# A nanobody on the helical face of a plant cullin

The surface covered by this nanobody was built from helices and rich in tyrosine and arginine. One stretch offered serine, methionine and aromatic rings, while another mixed further rings with positive charges. It belonged to a cullin N-terminal domain-containing protein from green plants (Viridiplantae), possibly a single domain of that protein.

Target sequence: MTTHERKTVDLEEGWAFMQKGITKLKNILEGKPEPQFSSEDYMMLYTTIYNMCTQKPPHDYSQQLYDKYRESFEEYISSMVLPSLREKHDEFMLRELVKRWSNHKVMVRWLSRFFHYLDRYFISRRSLLALREVGLSCFRDLVRNQRESKKCSHFLART

Starting nanobody: QVQLVESGGGLVRPGGSLRLSCAASGSTITYMDMGWYRQAPGKQRELVARIFIPGRTDYADSVKGRFTISRDNAKNAVYLQMNSLKPEDTAVYYCNADDILSDEGDYWGQGTQVTVSS

Here is the predicted structure of the unmutated complex.
Amino acid sequence: MTTHERKTVDLEEGWAFMQKGITKLKNILEGKPEPQFSSEDYMMLYTTIYNMCTQKPPHDYSQQLYDKYRESFEEYISSMVLPSLREKHDEFMLRELVKRWSNHKVMVRWLSRFFHYLDRYFISRRSLLALREVGLSCFRDLVRNQRESKKCSHFLART
Amino acid sequence: QVQLVESGGGLVRPGGSLRLSCAASGSTITYMDMGWYRQAPGKQRELVARIFIPGRTDYADSVKGRFTISRDNAKNAVYLQMNSLKPEDTAVYYCNADDILSDEGDYWGQGTQVTVSS
């Protein structure tokens, strides 16, 4: 073993760690029992993203992690939000939509914290959408496209 | 609420050295990306140096090799060692904290004056 050798964080390994944090967040949003995130938990999740984004090419995973940020919302919306809306009608569907939007804003807030390094230092250099806007747009676009109700469209236009 | 207090500024001759300190209170800097910015009269505030939570540093081209940023999380402090000072380094220097746990934006100190002149 040489003293100059650095360990590269593998994308699959780093993402598996991130997925544990994301799964915990999803459980909290669904009302399942979960411990609170500690400051150390946040720091470890932030640092994992940071390490994967600051490695030498070709192991700088900034773009892949930007895509995975968006994909996390798409997966949650498709698997949890859209089915819950499909099971409801009229006023009950609108109440569910308001609840899901409120939870989604919380999800955007917390994931954006985990991915803060990307927001500050990758996105600004590339004229990409800020992570908050990516997260919020995901909900509006997917819910609007999959639910062509006037009530859904009216609510989403106001958000 | 994080409060940042800079110190160590003053008058120094060209080629001299100064060490700036930033004492943080109200919260630990352990979870913050920290930085130093400066603003000369009539100019925009510019980044001088930044130190991230894991320890990586970034420097403005104009100060590379002359300035060194460091942090001491145990003392809740950030430092800027400034060597080989030039008249163009004359400015008010501000400490900055980017708290990754906060939605309210960056925290700033009140600034400390650095003047490099004969």
């Amino acid at each position: 073993m040489t003293t100059h050798e650095r360990k590269t964080v593998d994308l699959e390994e780093g993402w598996a760690f991130m997925q544990k944090g994301i799964t915990k967040l999803k459980n909290i949003l669904e009302g399942k029992p979960e411990p609170q995130f500690s400051s150390e938990d946040y720091m470890m999740l932030y640092t994992t993203i940071y390490n994967m984004c600051t490695q030498k090419p070709p192991h700088d995973y900034s773009q892949q992690l930007y895509d995975k940020y968006r994909e996390s919302f798409e997966e949650y919306i498709s698997s949890m939000v859209l089915p819950s809306l499909r099971e409801k009608h009229d006023e009950f569907m609108l109440r569910e939509l308001v609840k899901r939007w409120s939870n989604h804003k919380v999800m955007v807030r917390w994931l954006s914290r985990f991915f803060h390094y990307l927001d500050r230092y990758f996105i600004s250099r590339r004229s990409l959408l800020a992570l908050r806007e990516v997260g919020l747009s995901c909900f509006r676009d997917l819910v609007r496209n999959q639910r062509e109700s006037k009530k859904c469209s009216h609510f989403l236009a106001r958000t | 609420q994080v409060q940042l207090v800079e110190s160590g500024g003053g008058l120094v001759r060209p080629g001299g050295s100064l060490r700036l300190s930033c004492a943080a209170s109200g919260s630990t800097i352990t979870y913050m990306d920290m930085g130093w910015y400066r603003q000369a009269p009539g100019k925009q505030r510019e980044l001088v140096a930044r130190i991230f939570i894991p320890g990586r540093t970034d420097y403005a081209d104009s100060v590379k090799g002359r300035f060194t940023i460091s942090r001491d999380n145990a003392k809740n402090a950030v430092y800027l060692q400034m060597n080989s000072l030039k008249p163009e380094d004359t400015a008010v220097y501000y400490c900055n904290a980017d708290d990754i746990l906060s939605d309210e934006g960056d925290y700033w100190g009140q600034g400390t004056q650095v003047t490099v002149s004969s």

All structures and outcomes described here were computed, and none was measured. Residues are numbered sequentially along each chain, not by an antibody scheme.

At the start, the binder's CDR1 loop placed Y31 against target S39 and M43. CDR2 lay across target Y46, Y50, Y117 and Y121, while CDR3 aspartates paired with target R109, R113 and R120. Every substitution was made in the binder, and each candidate was compared with the best design so far.

## R50V

R50V was predicted to destabilize the complex. The arginine had packed against and hydrogen-bonded to target Y121, although it lay near the like charge of target R120. With valine, no reliable binding pose emerged, suggesting that the lost reach mattered more than any relief from repulsion.

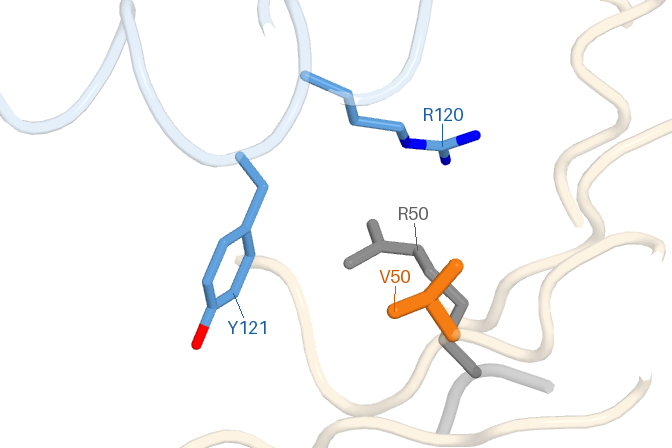
R50V near target R120 and Y121, with the old side chain gray, the new one orange and target residues blue. In every panel, a dashed line is a polar contact in that particular model; a bond that most other predictions lack is treated as absent in the text.

## D99S

The model predicted that D99S would stabilize the complex, and it was carried forward. Neither residue touched the target consistently, so direct contacts did not explain the gain. Elsewhere, binder R56 reached target T54 and binder L101 reached target S39, while binder I100 left target H116 and L101 lost its backbone hydrogen bond to target R113.

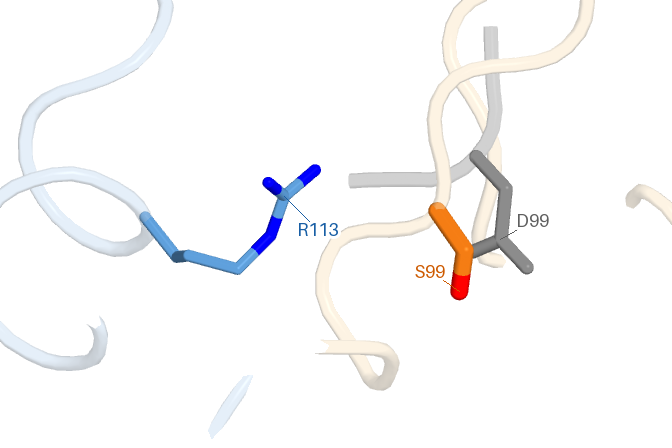
D99S beside target R113.

## R50E + F52S + R56Y

Together, R50E + F52S + R56Y were predicted to destabilize the complex greatly. Glutamate formed a salt bridge with target R120, but serine kept only target Y50 from the phenylalanine's partners, Y50, Y117, R120 and Y121. The new tyrosine lay against target R6 and Y50, without the arginine's hydrogen bonds to Y117 and Y121. These losses may have outweighed the charge pair, though no single substitution could be blamed.

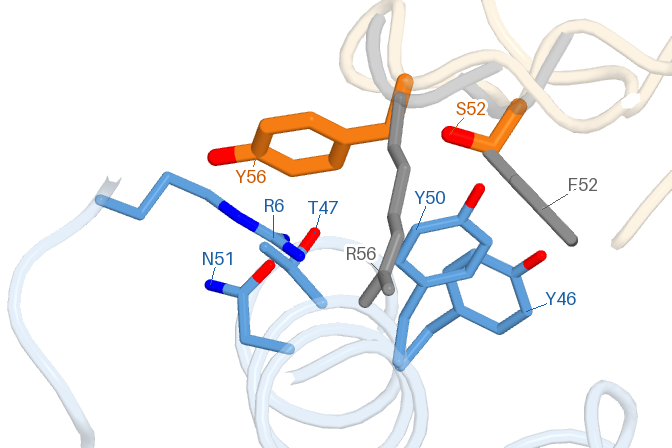
R56Y and F52S near target R6, Y46 and Y50, with the old binder laid onto the new pose.

## Y31A + F52V + D103F

Severe destabilization was predicted for Y31A + F52V + D103F. The candidate removed the ring resting on target S39 and M43, the ring among the target's tyrosines and the charge paired with target R109. The model could not place it with confidence, leaving the individual effects unresolved.

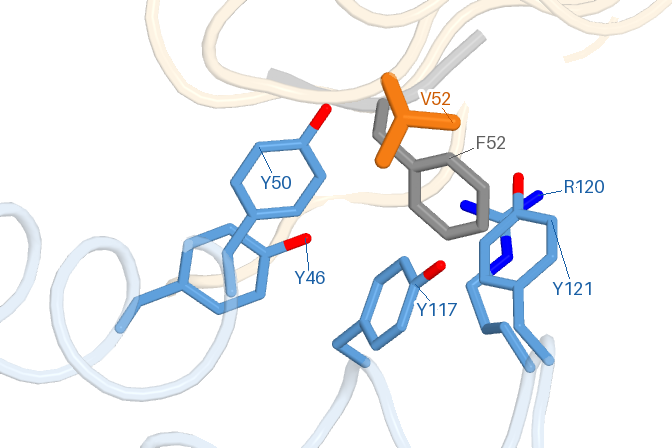
F52V among target Y46, Y50, Y117, R120 and Y121.

## Y31R + F52Q + L101M

Y31R + F52Q + L101M was also predicted to leave the complex far less stable. Two rings gave way to flexible polar side chains, and the leucine against target S39 and Y42 became methionine. Several packing surfaces thus changed at once, and no dependable pose showed what replaced them.

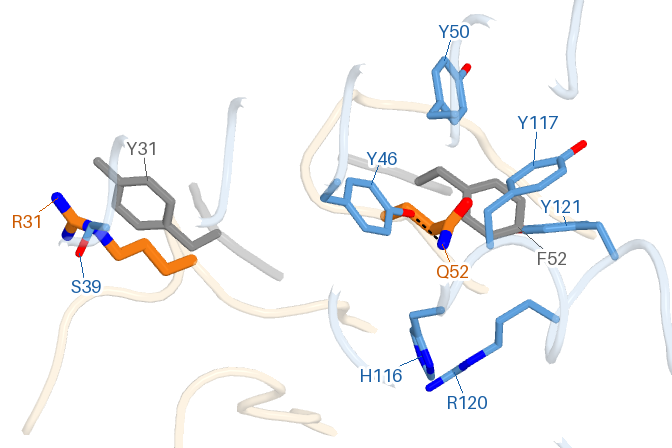
F52Q and Y31R with target S39, Y46, Y50, Y117 and Y121.

## I100Y

On its own, I100Y was predicted to destabilize the complex sharply. Isoleucine had nestled against target Y42, M43 and Y46, whereas the tyrosine variant found no convincing pose. The site probably suited a compact hydrophobic group better than a long, rigid ring.

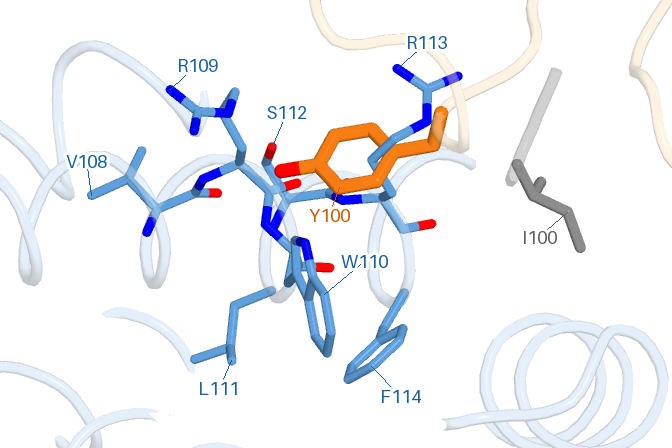
I100Y near target R109, W110 and R113, with the variant laid onto the earlier design's pose.

## D33E

D33E was predicted to stabilize the complex and joined D99S in the best design so far. Aspartate had hydrogen-bonded to target Y46. Glutamate, one methylene longer, instead hydrogen-bonded to target H116 and formed a salt bridge with R120, while binder D98 gave up its packing on the former and its bridge to the latter. The extra reach apparently let CDR1 take over this charge pairing.

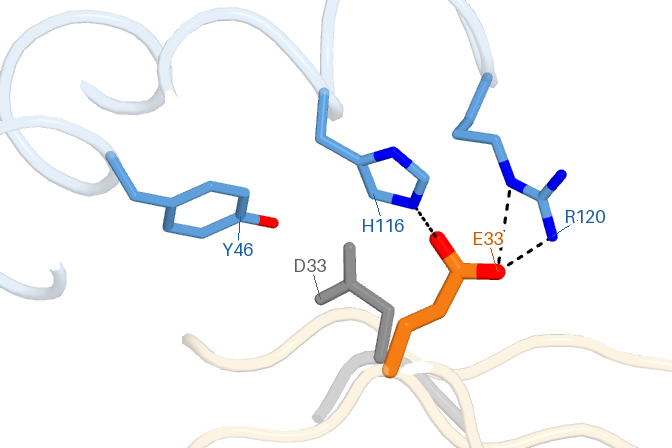
D33E with target Y46, H116 and R120.

## T30I + F52N + D103L

The combination T30I + F52N + D103L gave a predicted stabilization, and all three were retained. Position 30 only grazed target M43, before and after. Asparagine traded the phenylalanine's packing on target Y117, R120 and Y121 for glancing contacts.

Leucine surrendered salt bridges to target R109 and R113, but packed against R109 and W110 and made a backbone hydrogen bond to R109. Meanwhile, binder D98 paired with target R113, and binder D58 hydrogen-bonded to target Y121. This comparison alone could not apportion the credit.

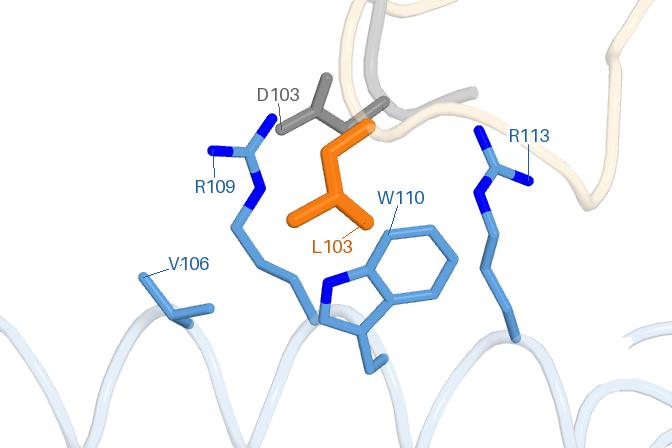
D103L with target V106, R109, W110 and R113.

## D58L

For D58L, the prediction was a destabilized complex. Leucine still touched target Y121 but could not reproduce the aspartate's hydrogen bond. That bond seemed to be worth more than the contacts binder R56 gained with target Y50 and Y117.

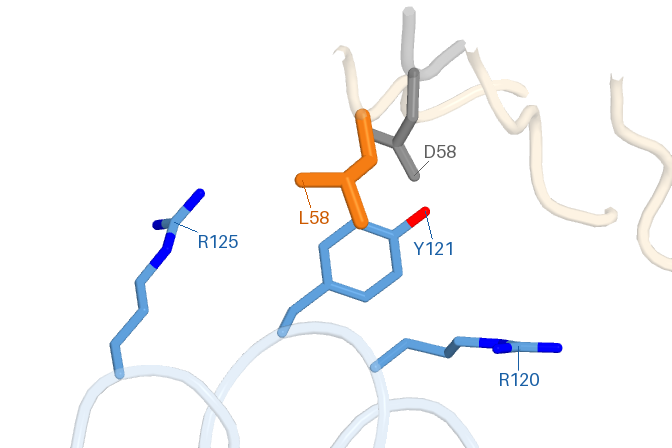
D58L near target R120, Y121 and R125.

## L103M

L103M was predicted to destabilize the complex substantially. Methionine kept the packing against target R109 and W110, but the backbone hydrogen bond to R109 disappeared, as did that from binder S102 to target R113. Branched leucine may have positioned the loop better than a flexible chain could.

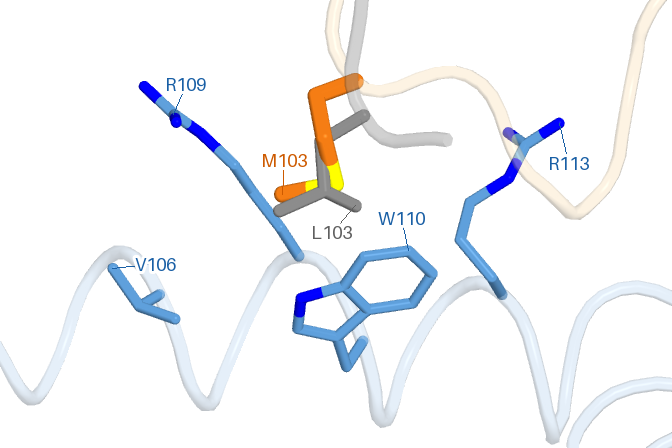
L103M with target V106, R109, W110 and R113.

## L103D

Restoring aspartate with L103D brought a large predicted destabilization. The salt bridge to target R109 returned, but the W110 packing and the backbone hydrogen bond were lost. This reversal isolated leucine's contribution in this background: fitting against the tryptophan and the arginine's hydrocarbon stem evidently counted for more than complementary charge.

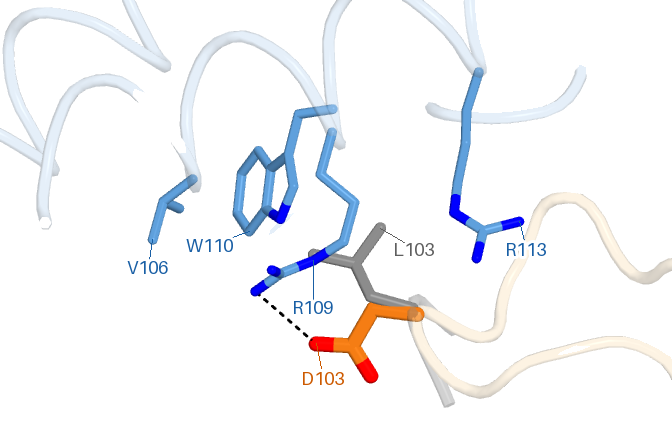
L103D with target V106, R109, W110 and R113.

## R56S

R56S was predicted to destabilize the complex. Serine hydrogen-bonded to target Y50 but gave up the arginine's packing on target Y121, and binder D58 lost its hydrogen bond to that ring's hydroxyl. The long side chain may have helped organize this corner of the interface.

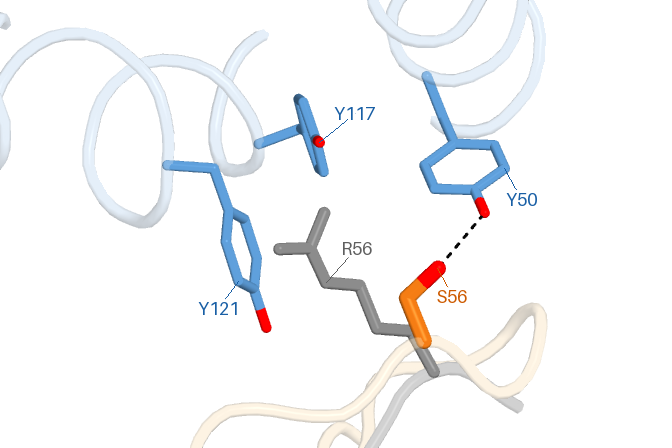
R56S near target Y50, Y117 and Y121.

## R50Y

R50Y left the predicted stability essentially unchanged and was not adopted. The binder's new tyrosine removed the like charge beside target R120 and extended the packing to target H116 and Y121. Binder E33 gained hydrogen bonds to target Y46 and H116 but lost its R120 salt bridge, and binder D58 lost its bond to Y121. Gains and losses appeared to cancel.

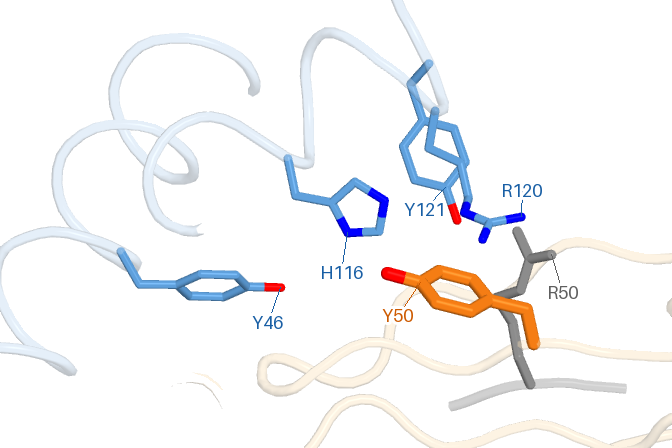
R50Y with target Y46, H116, R120 and Y121.

## Y31T + R50S + L101D

With Y31T + R50S + L101D, the complex was predicted to be heavily destabilized. Smaller polar residues replaced side chains that had covered target S39, M43, Y42 and R120. Lost packing was a plausible cause, but the model gave no trustworthy pose to confirm it.

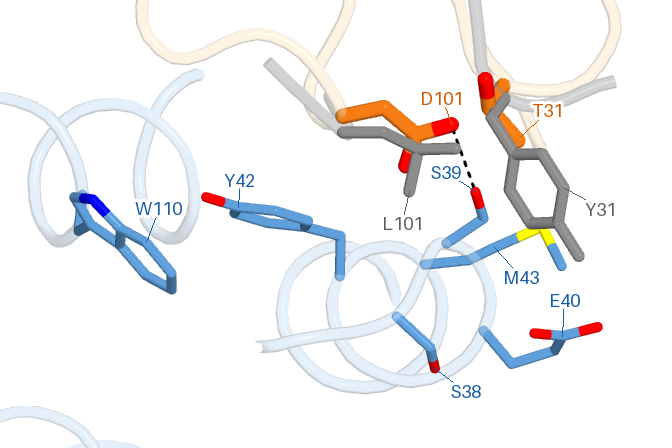
L101D and Y31T near target S39, E40, Y42 and M43.

## R56Y + D58G + L103Q

R56Y + D58G + L103Q was predicted to destabilize the complex severely. It altered two residues that had held target Y121 and put a polar amide in place of the leucine against target R109 and W110. The binder's placement became uncertain, and the three effects could not be separated.

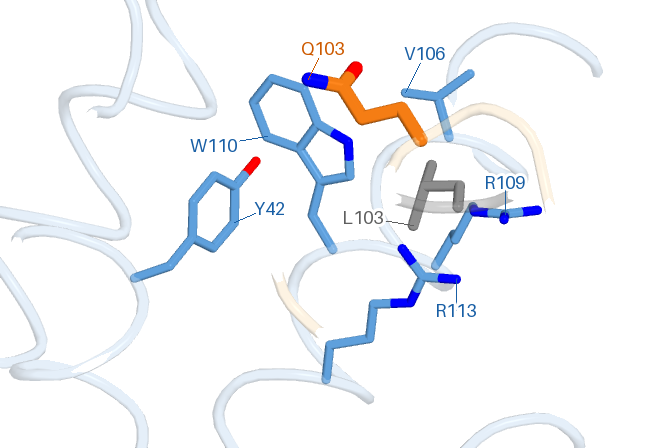
L103Q near target Y42, V106, R109, W110 and R113.

## The best design and what the target favored

The best design carried T30I + D33E + F52N + D99S + D103L. Its complex was predicted to be far more stable than the starting one, with a confidently modelled interface.

Final nanobody: QVQLVESGGGLVRPGGSLRLSCAASGSTIIYMEMGWYRQAPGKQRELVARINIPGRTDYADSVKGRFTISRDNAKNAVYLQMNSLKPEDTAVYYCNADSILSLEGDYWGQGTQVTVSS

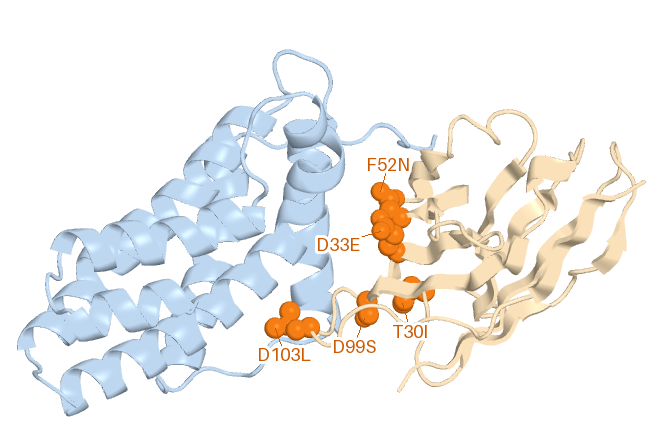
The final complex, with the target pale blue, the binder pale orange and side chains differing from the start as orange spheres.

The predictions favored branched hydrophobic residues in CDR3: I100 against target Y42, M43 and Y46, and L103 against target R109 and W110. Binder Y31, I53, P54 and L101 supplied further packing, though none was tested alone. Acids suited binder positions 33 and 98, facing target R120 and R113, and serine was preferred to aspartate at 99. Around target R120 and Y121, the model favored a large residue at binder position 50, either arginine or tyrosine, alongside R56 and the hydrogen-bonding D58. An aromatic ring at 52 was not essential.

The predictions argued against tyrosine at binder position 100, short side chains at 50 or 56, leucine at 58, and methionine or aspartate at 103. On this arginine-rich face, a salt bridge was not by itself a sign of a better design, and its value had to be weighed against the packing and backbone hydrogen bonds it displaced.